Interviewer: The target is a Zn-ribbon domain-containing OB-fold protein from Halobacteria.

Target sequence: MAEPVITETPEGVPRVERTAKRFYDGLEEGVIWGTHCNDCEEHSFPPMTACRSCGSRDIEFTEMSGRGSLQYYSSTMLPSYRFRDEDRMAYGMVQLDEGPYFFTKIEGVDFSSPEAIQEGNEELPVDVVGKPEEVGGSTILVFEVEE

Starting minibinder: EKIIIEFIYKDGEKEFLFLRFERDKYEIEAVLDLKHGNVWGTMQDKKNNKIIAAFAFIDFPPEFEKLSPKELAKILIEIFENALNAYEKAAEKQ

Structure prediction before any mutation:
């Protein structure tokens, strides 16, 4: 691994944090925010100041449905979980009904063995529904398989 | 191929970590909120400036405060490479 370039900014706020703040506030209130482009009709997620597809600035905040399809999942112990001696978790790529892809924790899939994961992936895509959850002191958007 | 880590201070305290790195045709940018223990990230296709996926997938435990910058970068890159792989697997099913 190449050595990272380390810098320090004595006072600031990162650009990505600004676009994500509405999303954080929404999750705490039970709302999943994205943006809709009035020029091309595409959705962006997380909420953005310009359309992710065409670059238009004619965009509006919009409530996302919270529905999507699981496209791929796997399981591993995230490095941070190694410090807490916790169980493995499933994670995967969801395509929101509105179009954008989102990588997060997945609930309701069989990840008990490599064979179970392979068999589970062969049955994808499946419908999933998102919900805010606290994971390790953070609120994130988790998706679970809909029966 | 370069890995950039920027520590961003607010009111004299280290509050944010910004990570940027490139892998093949993708550029990944992410911000960790060290105070609240969460992360936001996007993956962008470098050829068309299109954001193709997003992720929010880190529990940031207190032990991260004790890691050297190199150790922290290794963990973050591993997480983001998992997200890239998941996107590529999802795209293969189209």
């Amino acid at each position: 691994m190449a050595e990272p370039v380390i810098t320090e900014t004595p006072e600031g706020v990162p650009r990505v944090e600004r676009t994500a703040k509405r999303f954080y506030d929404g999750l705490e209130e039970g709302v999943i925010w994205g943006t809709h482009c009035n020029d091309c009709e595409e959705h962006s997620f997380p909420p953005m100041t310009a359309c992710r597809s065409c670059g238009s600035r004619d965009i509006e905040f919009t409530e996302m449905s919270g529905r999507g399809s699981l496209q791929y999942y796997s399981s591993t112990m995230l490095p941070s979980y190694r410090f807490r001696d916790e169980d493995r978790m499933a994670y995967g790529m969801v395509q929101l009904d509105e179009g954008p892809y989102f990588f997060t924790k997945i609930e309701g899939v069989d990840f008990s063995s490599p064979e179970a994961i392979q068999e589970g992936n062969e049955e994808l895509p499946v419908d999933v529904v998102g919900k805010p959850e606290e994971v390790g002191g953070s609120t994130i958007l988790v998706f679970e398989v809909e029966e | 191929e370069k890995i950039i880590i920027e520590f961003i201070y607010k009111d004299g305290e280290k509050e944010f970590l910004f990570l940027r790195f490139e892998r093949d045709k993708y550029e990944i940018e992410a911000v960790l909120d060290l105070k609240h223990g969460n992360v936001w990230g996007t993956m962008q296709d470098k050829k068309n400036n299109k954001i193709i996926a997003a992720f929010a997938f880190i529990d940031f435990p207190p032990e991260f405060e004790k890691l050297s910058p190199k150790e922290l970068a290794k963990i973050l890159i591993e997480i983001f490479e998992n997200a890239l792989n998941a996107y590529e697997k999802a795209a293969e099913k189209q």

Designer: All structures and outcomes here are predicted by models, with no experimental test.

Interviewer: The first candidate swaps E29V into the starting binder, our initial template. What happens?

Designer: Predicted affinity is essentially unchanged. Glu29, on the binder's third strand, only grazes target Arg15, and valine finds no lasting partner. The charge seems to contribute little, and the template stays.

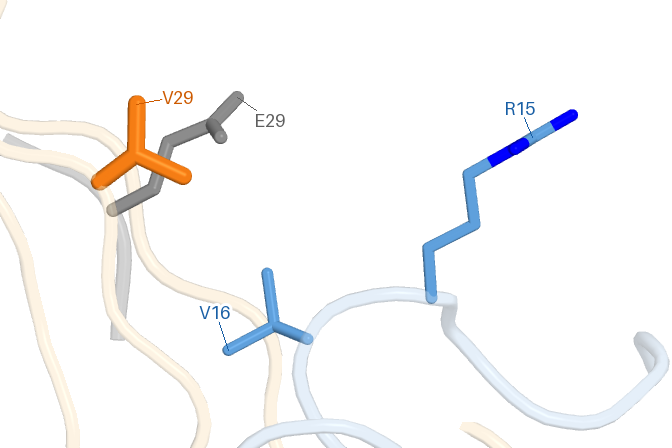
E29V near target Arg15 and Val16, with the old side chain gray, the new one orange and target residues blue. Only one of the repeated predictions is pictured each time, with dashes for its possible hydrogen bonds; the text goes by what most predictions agree on, which may be fewer bonds.

Interviewer: What about I8Y with A54G?

Designer: Predicted affinity is higher, and this becomes the template. On the binder's first strand, Tyr8 keeps isoleucine's contacts with target Thr9, Gly12 and Pro14 and adds Val13, its broad ring plausibly covering more of that loop. On the fifth strand, Gly54 gives up alanine's contact with target Pro46 but retains the backbone hydrogen bonds to Tyr101 and Phe103. Either swap could be responsible.

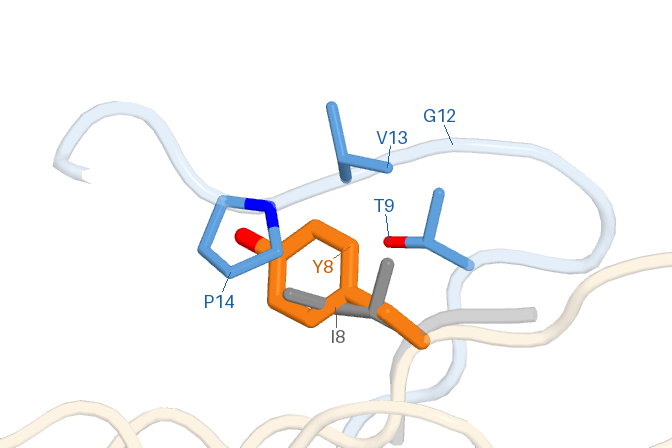
I8Y beside target Thr9, Gly12, Val13 and Pro14.

Interviewer: How do F16Y, A53S and F57I fare together?

Designer: They are expected to hurt badly, so the template stands. Tyr16, on the second strand, still meets target Val13 and Pro14. On the fifth, Ser53 gains a hydrogen bond to the backbone of target Tyr101 but loses Met93, while Ile57 keeps target Ile140 and loses Phe83 and Met89. Reduced hydrophobic contact may be the cost, though no single swap can be blamed.

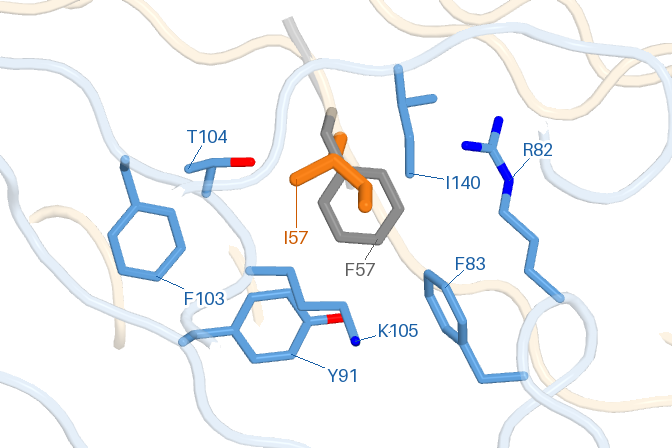
F57I amid target residues including Phe83, Tyr91 and Ile140.

Interviewer: And E1M with F7M?

Designer: Predicted affinity is lower, and both are dropped. The binder's first residue makes little contact either way. Phe7, however, lies against target Ile6 and forms backbone hydrogen bonds with Thr7 and Thr9. Met7 loses all of that and touches Pro10 instead, while its neighbor Tyr8 also loses partners. The pairing between binder and target strands appears disturbed.

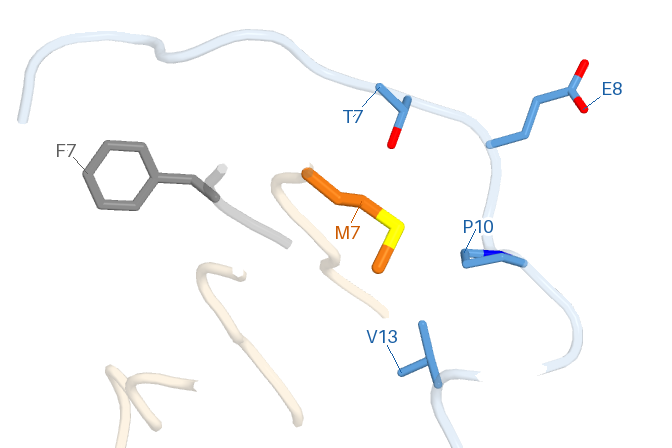
F7M near target Thr7, Glu8 and Pro10, with the old binder laid onto the new pose.

Interviewer: What does W40Y do?

Designer: It leaves predicted affinity about level, so the template holds. Trp40, on the fourth strand, touches target Val16, Ala20 and Pro46. Tyrosine keeps these, adds Thr19 and Phe23, and hydrogen bonds to the backbone of Pro47. Hydrogen bonds to target Arg82 disappear elsewhere, perhaps offsetting the gain.

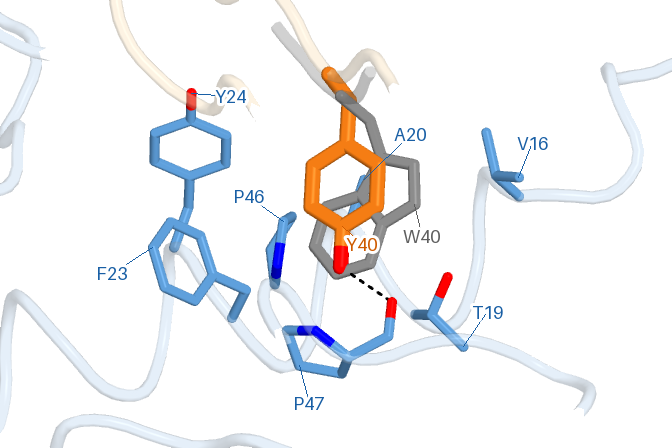
W40Y among target Val16, Thr19, Ala20, Phe23, Pro46 and Pro47.

Interviewer: Suppose we combine D59E and A86L.

Designer: That is expected to hurt, and neither is kept. Asp59, in a binder loop, hydrogen bonds to target Ser80 and the backbone of Tyr81 and Arg82. The longer glutamate trades this network for a salt bridge with Arg82. In the binder's helix, Ala86 nestles against target Tyr72, Met93 and Phe103. Leucine also reaches Tyr91 and Gly92, but may crowd the site.

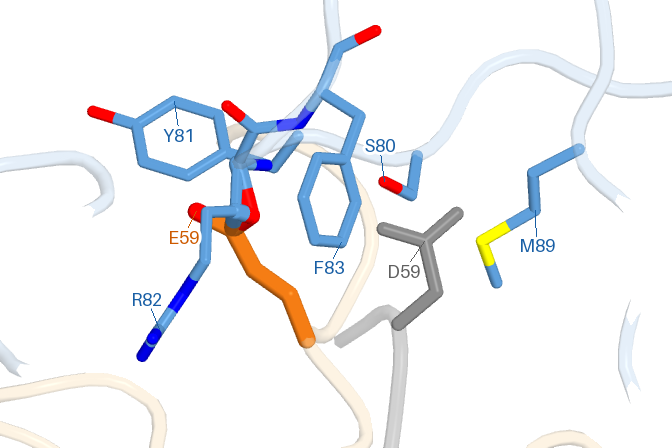
D59E beside target Ser80, Tyr81 and Arg82.

Interviewer: How about F57Y and N82M?

Designer: There is no clear shift in predicted affinity, and we keep the template. Tyr57 loses phenylalanine's contacts with target Phe83, Met89 and Ile140, and just brushes Tyr91. In the helix, Met82 exchanges asparagine's hydrogen bond to target Tyr91 for contacts with Thr76, Leu78 and Phe103. The changes may cancel, or neither may matter much.

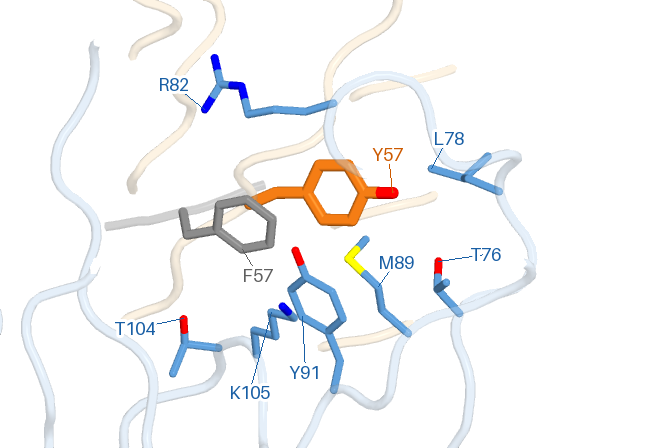
F57Y near target Leu78, Met89 and Tyr91.

Interviewer: What comes of V31L, W40Y and I58A?

Designer: This trio is expected to help, and all three enter the template. Leu31, on the third strand, keeps valine's contacts with target Pro14 and Val16 and extends to Glu17. Tyr40 again adds target Thr19, Phe23 and the hydrogen bond to Pro47. Ala58, in a loop, loses isoleucine's backbone bond to target Arg82. Since W40Y alone is neutral, the gain probably needs at least one of the others, perhaps through fuller coverage of the target helix around Val16.

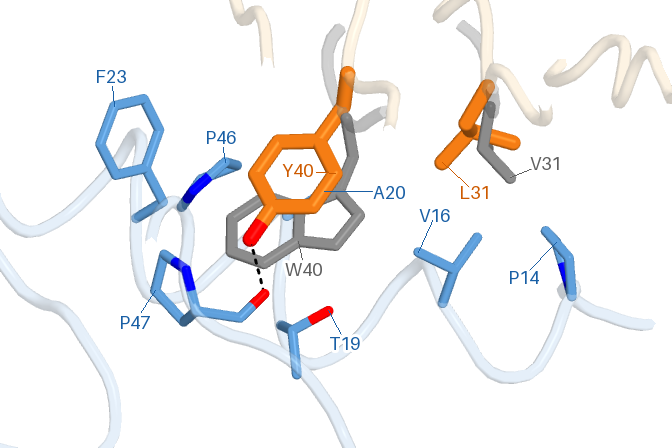
W40Y and V31L near target Pro14, Val16, Phe23 and Pro47.

Interviewer: And K74Y with A86V, both in the helix?

Designer: The pair gives lower predicted affinity and is set aside. Tyr74 touches target Met1, just as lysine does. Val86 retains alanine's partners and adds target Gly92. Both enlargements of residue 86 now coincide with a decline, suggesting tight space, though each comes with another swap.

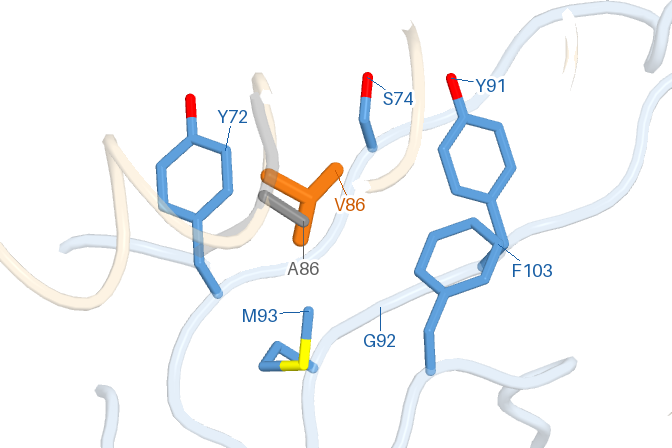
A86V facing target Tyr72, Gly92, Met93 and Phe103.

Interviewer: What if we pair I5V with K93R?

Designer: Predicted affinity hardly moves, so the template is unaltered. On the first strand, Val5 preserves the backbone bonds to target Val5 and Thr7, and touches Ile6 in place of Pro4. At the helix's end, Arg93 keeps lysine's hydrogen bonds to the backbone of target Gln71 and Asn121 and adds one to Leu124, with no net benefit.

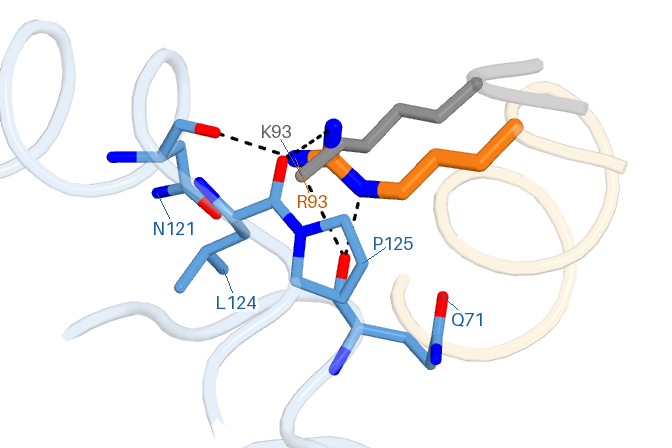
K93R near target Gln71, Asn121 and Leu124.

Interviewer: How does a candidate with F16V and A58Q do?

Designer: Its predicted affinity is lower, and it goes no further. Phe16 spans target Val13, Pro14 and Glu17, whereas the shorter valine holds none of them. Gln58 reaches target Ile140, where alanine has no stable contact. Losing the ring seems the likelier cause.

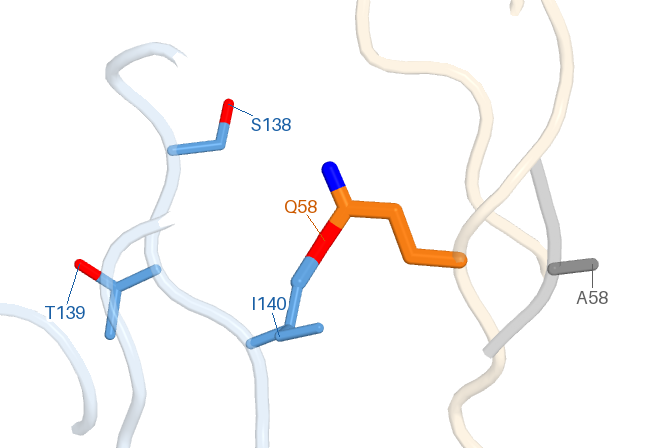
A58Q beside target Ser138, Thr139 and Ile140.

Interviewer: What about D59G?

Designer: It is predicted to be roughly neutral and isn't adopted. In this template, Asp59 has just a backbone hydrogen bond to target Ser80. Glycine loses it and only skims Arg84, Val135 and Gly136, while binder Phe60 picks up Ser80. The aspartate looks dispensable.

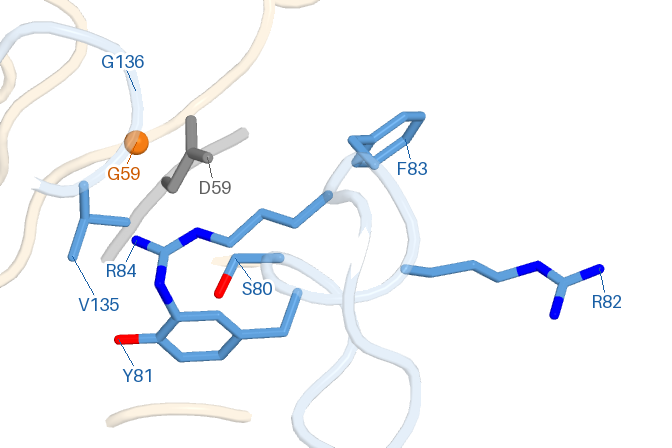
D59G near target Ser80, Arg84, Val135 and Gly136.

Interviewer: And I52L, on the fifth strand?

Designer: Predicted affinity stays much the same, as does the template. Both side chains make only glancing contact with target Tyr101, so the interface has little to distinguish them by.

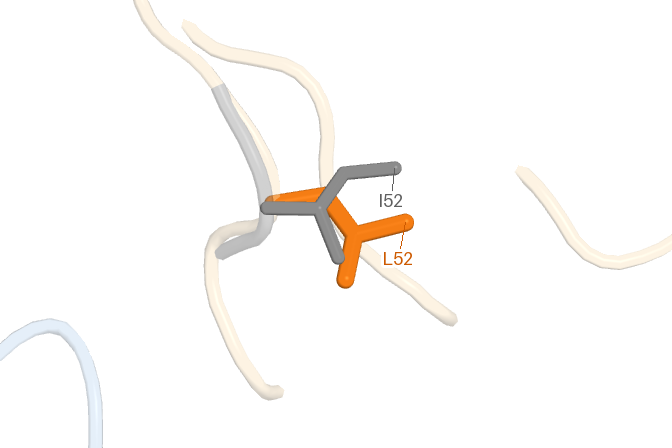
I52L, with no target residue close enough to be drawn.

Interviewer: What does N38L bring?

Designer: No appreciable change in predicted affinity, so asparagine remains. Asn38, on the fourth strand, touches target Tyr24 and hydrogen bonds to Ser138. Leucine rests against both without the bond, suggesting that nonpolar contact serves about equally well.

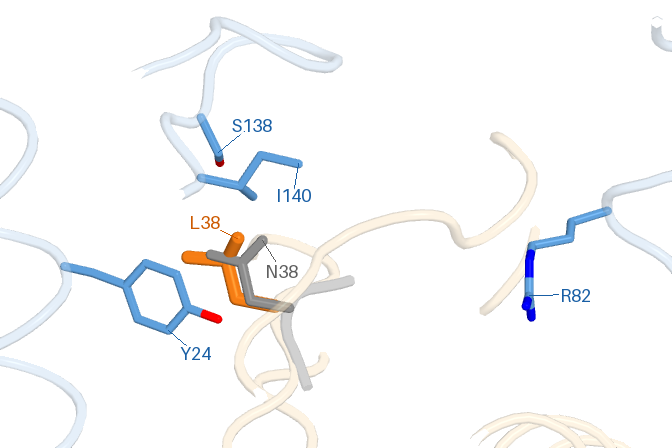
N38L near target Tyr24 and Ser138.

Interviewer: Take F16L, Y40P and I75V together.

Designer: Predicted affinity is much lower, and we stay with the template. Leu16 keeps target Val13 and Pro14 but loses Glu17. Val75, in the helix, still touches target Pro79. The biggest contact change is at Pro40, which retains only target Phe23 and Pro46, giving up Val16, Thr19, Ala20 and the bond to Pro47. Proline also suits strands poorly, making it the main suspect.

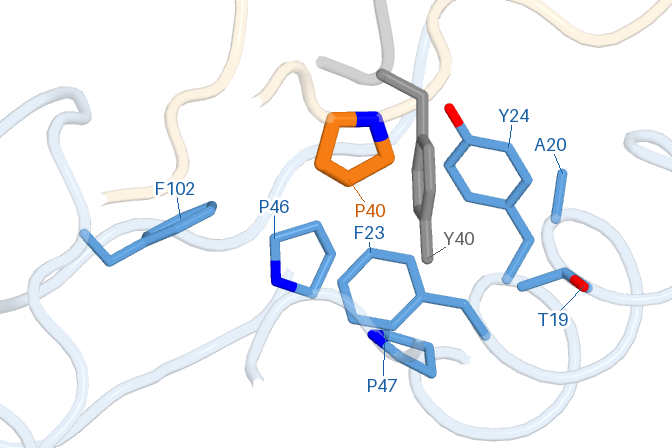
Y40P among target Thr19, Ala20, Phe23, Pro46 and Pro47.

Interviewer: And K10G with G54P?

Designer: These are expected to hurt severely, and both are discarded. Lys10, on the first strand, only brushes target Pro10 and Glu11, and glycine loses even that. Pro54 touches target Phe45, Pro46 and Met48, but glycine's backbone bonds to Tyr101 and Phe103 vanish. Proline has no amide hydrogen to donate, so broken strand pairing is the likely explanation.

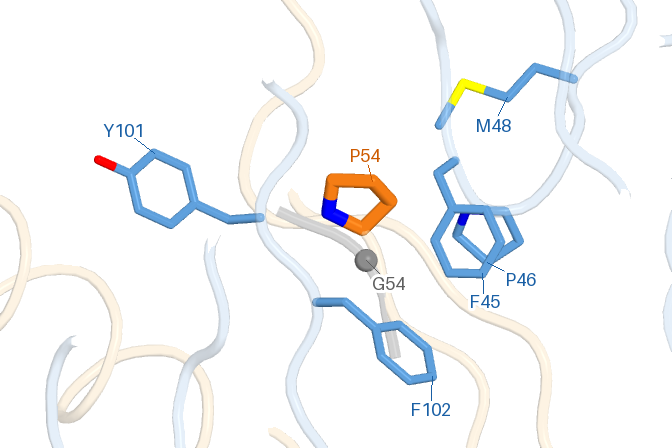
G54P near target Phe45, Pro46, Met48 and Tyr101.

Interviewer: What does I5V do by itself?

Designer: It is expected to help, and it joins the template. Valine loses isoleucine's contact with target Pro4 and keeps the backbone bonds to Val5 and Thr7. Elsewhere, binder Ala56 gains a backbone bond to target Phe103, and Thr42 meets Pro46. The local contacts don't explain the gain, which is absent when K93R accompanies this swap.

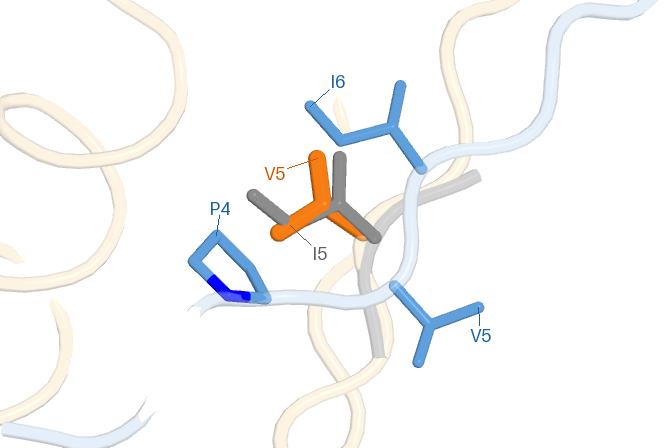
I5V beside target Pro4, Val5 and Ile6.

Interviewer: And I52L on this template?

Designer: Here predicted affinity is lower, so isoleucine stays. Either residue still only grazes target Tyr101, offering no direct explanation. Binder Thr42 loses target Pro46 and binder Phe57 loses Leu78, so the effect may be indirect. A swap that is neutral on one template need not be on another.

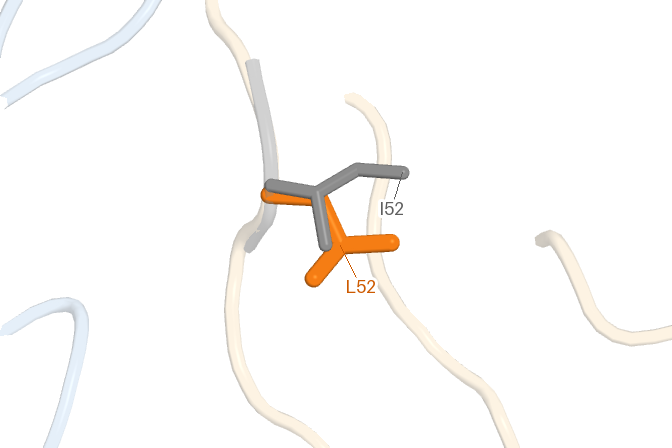
I52L, without any target residue near enough to show.

Interviewer: Which design comes out best overall?

Designer: The one carrying I5V, I8Y, V31L, W40Y, A54G and I58A. Its predicted affinity is far higher than the starting binder's, and its interface is modelled with confidence.

Final sequence: EKIIVEFYYKDGEKEFLFLRFERDKYEIEALLDLKHGNVYGTMQDKKNNKIIAGFAFADFPPEFEKLSPKELAKILIEIFENALNAYEKAAEKQ

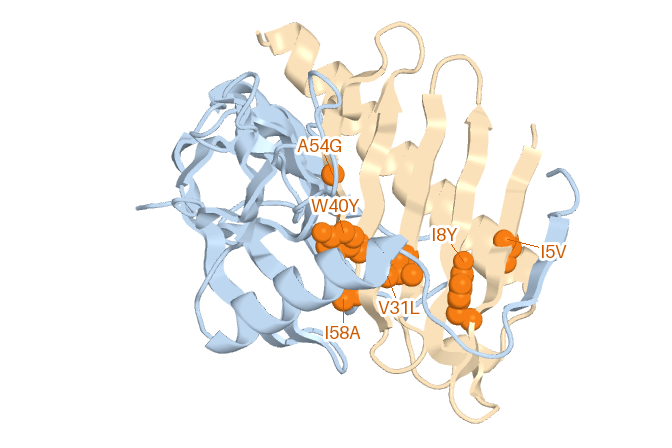
The whole final complex, with the target pale blue, the binder pale orange and side chains that differ from the start as orange spheres.

Interviewer: So what does this target want from a binder?

Designer: The predictions favor two stretches of backbone pairing: the binder's first strand with target Val5, Thr7 and Thr9, and binder residues 54 and 56 with target Tyr101 and Phe103. Along the first, they favor valine at 5 and retaining Phe7. At 54, glycine preserves the pairing.

Around those strands, they favor aromatic side chains at binder positions 8 and 16, over target Val13 and Pro14. Leucine at 31 and tyrosine or tryptophan at 40 cover the target helix around Val16. Small alanines at 53 and 86 suit the surface around target Met93, Tyr101 and Phe103, and an aromatic residue at 57 looks safest. Binder positions 29, 38 and 59 appear more tolerant.

The predictions argue against proline at 40 or 54, a smaller side chain at 16 and extra bulk at 86, though all of those cautions come from combined swaps. Added contacts or hydrogen bonds alone do not reliably raise predicted affinity.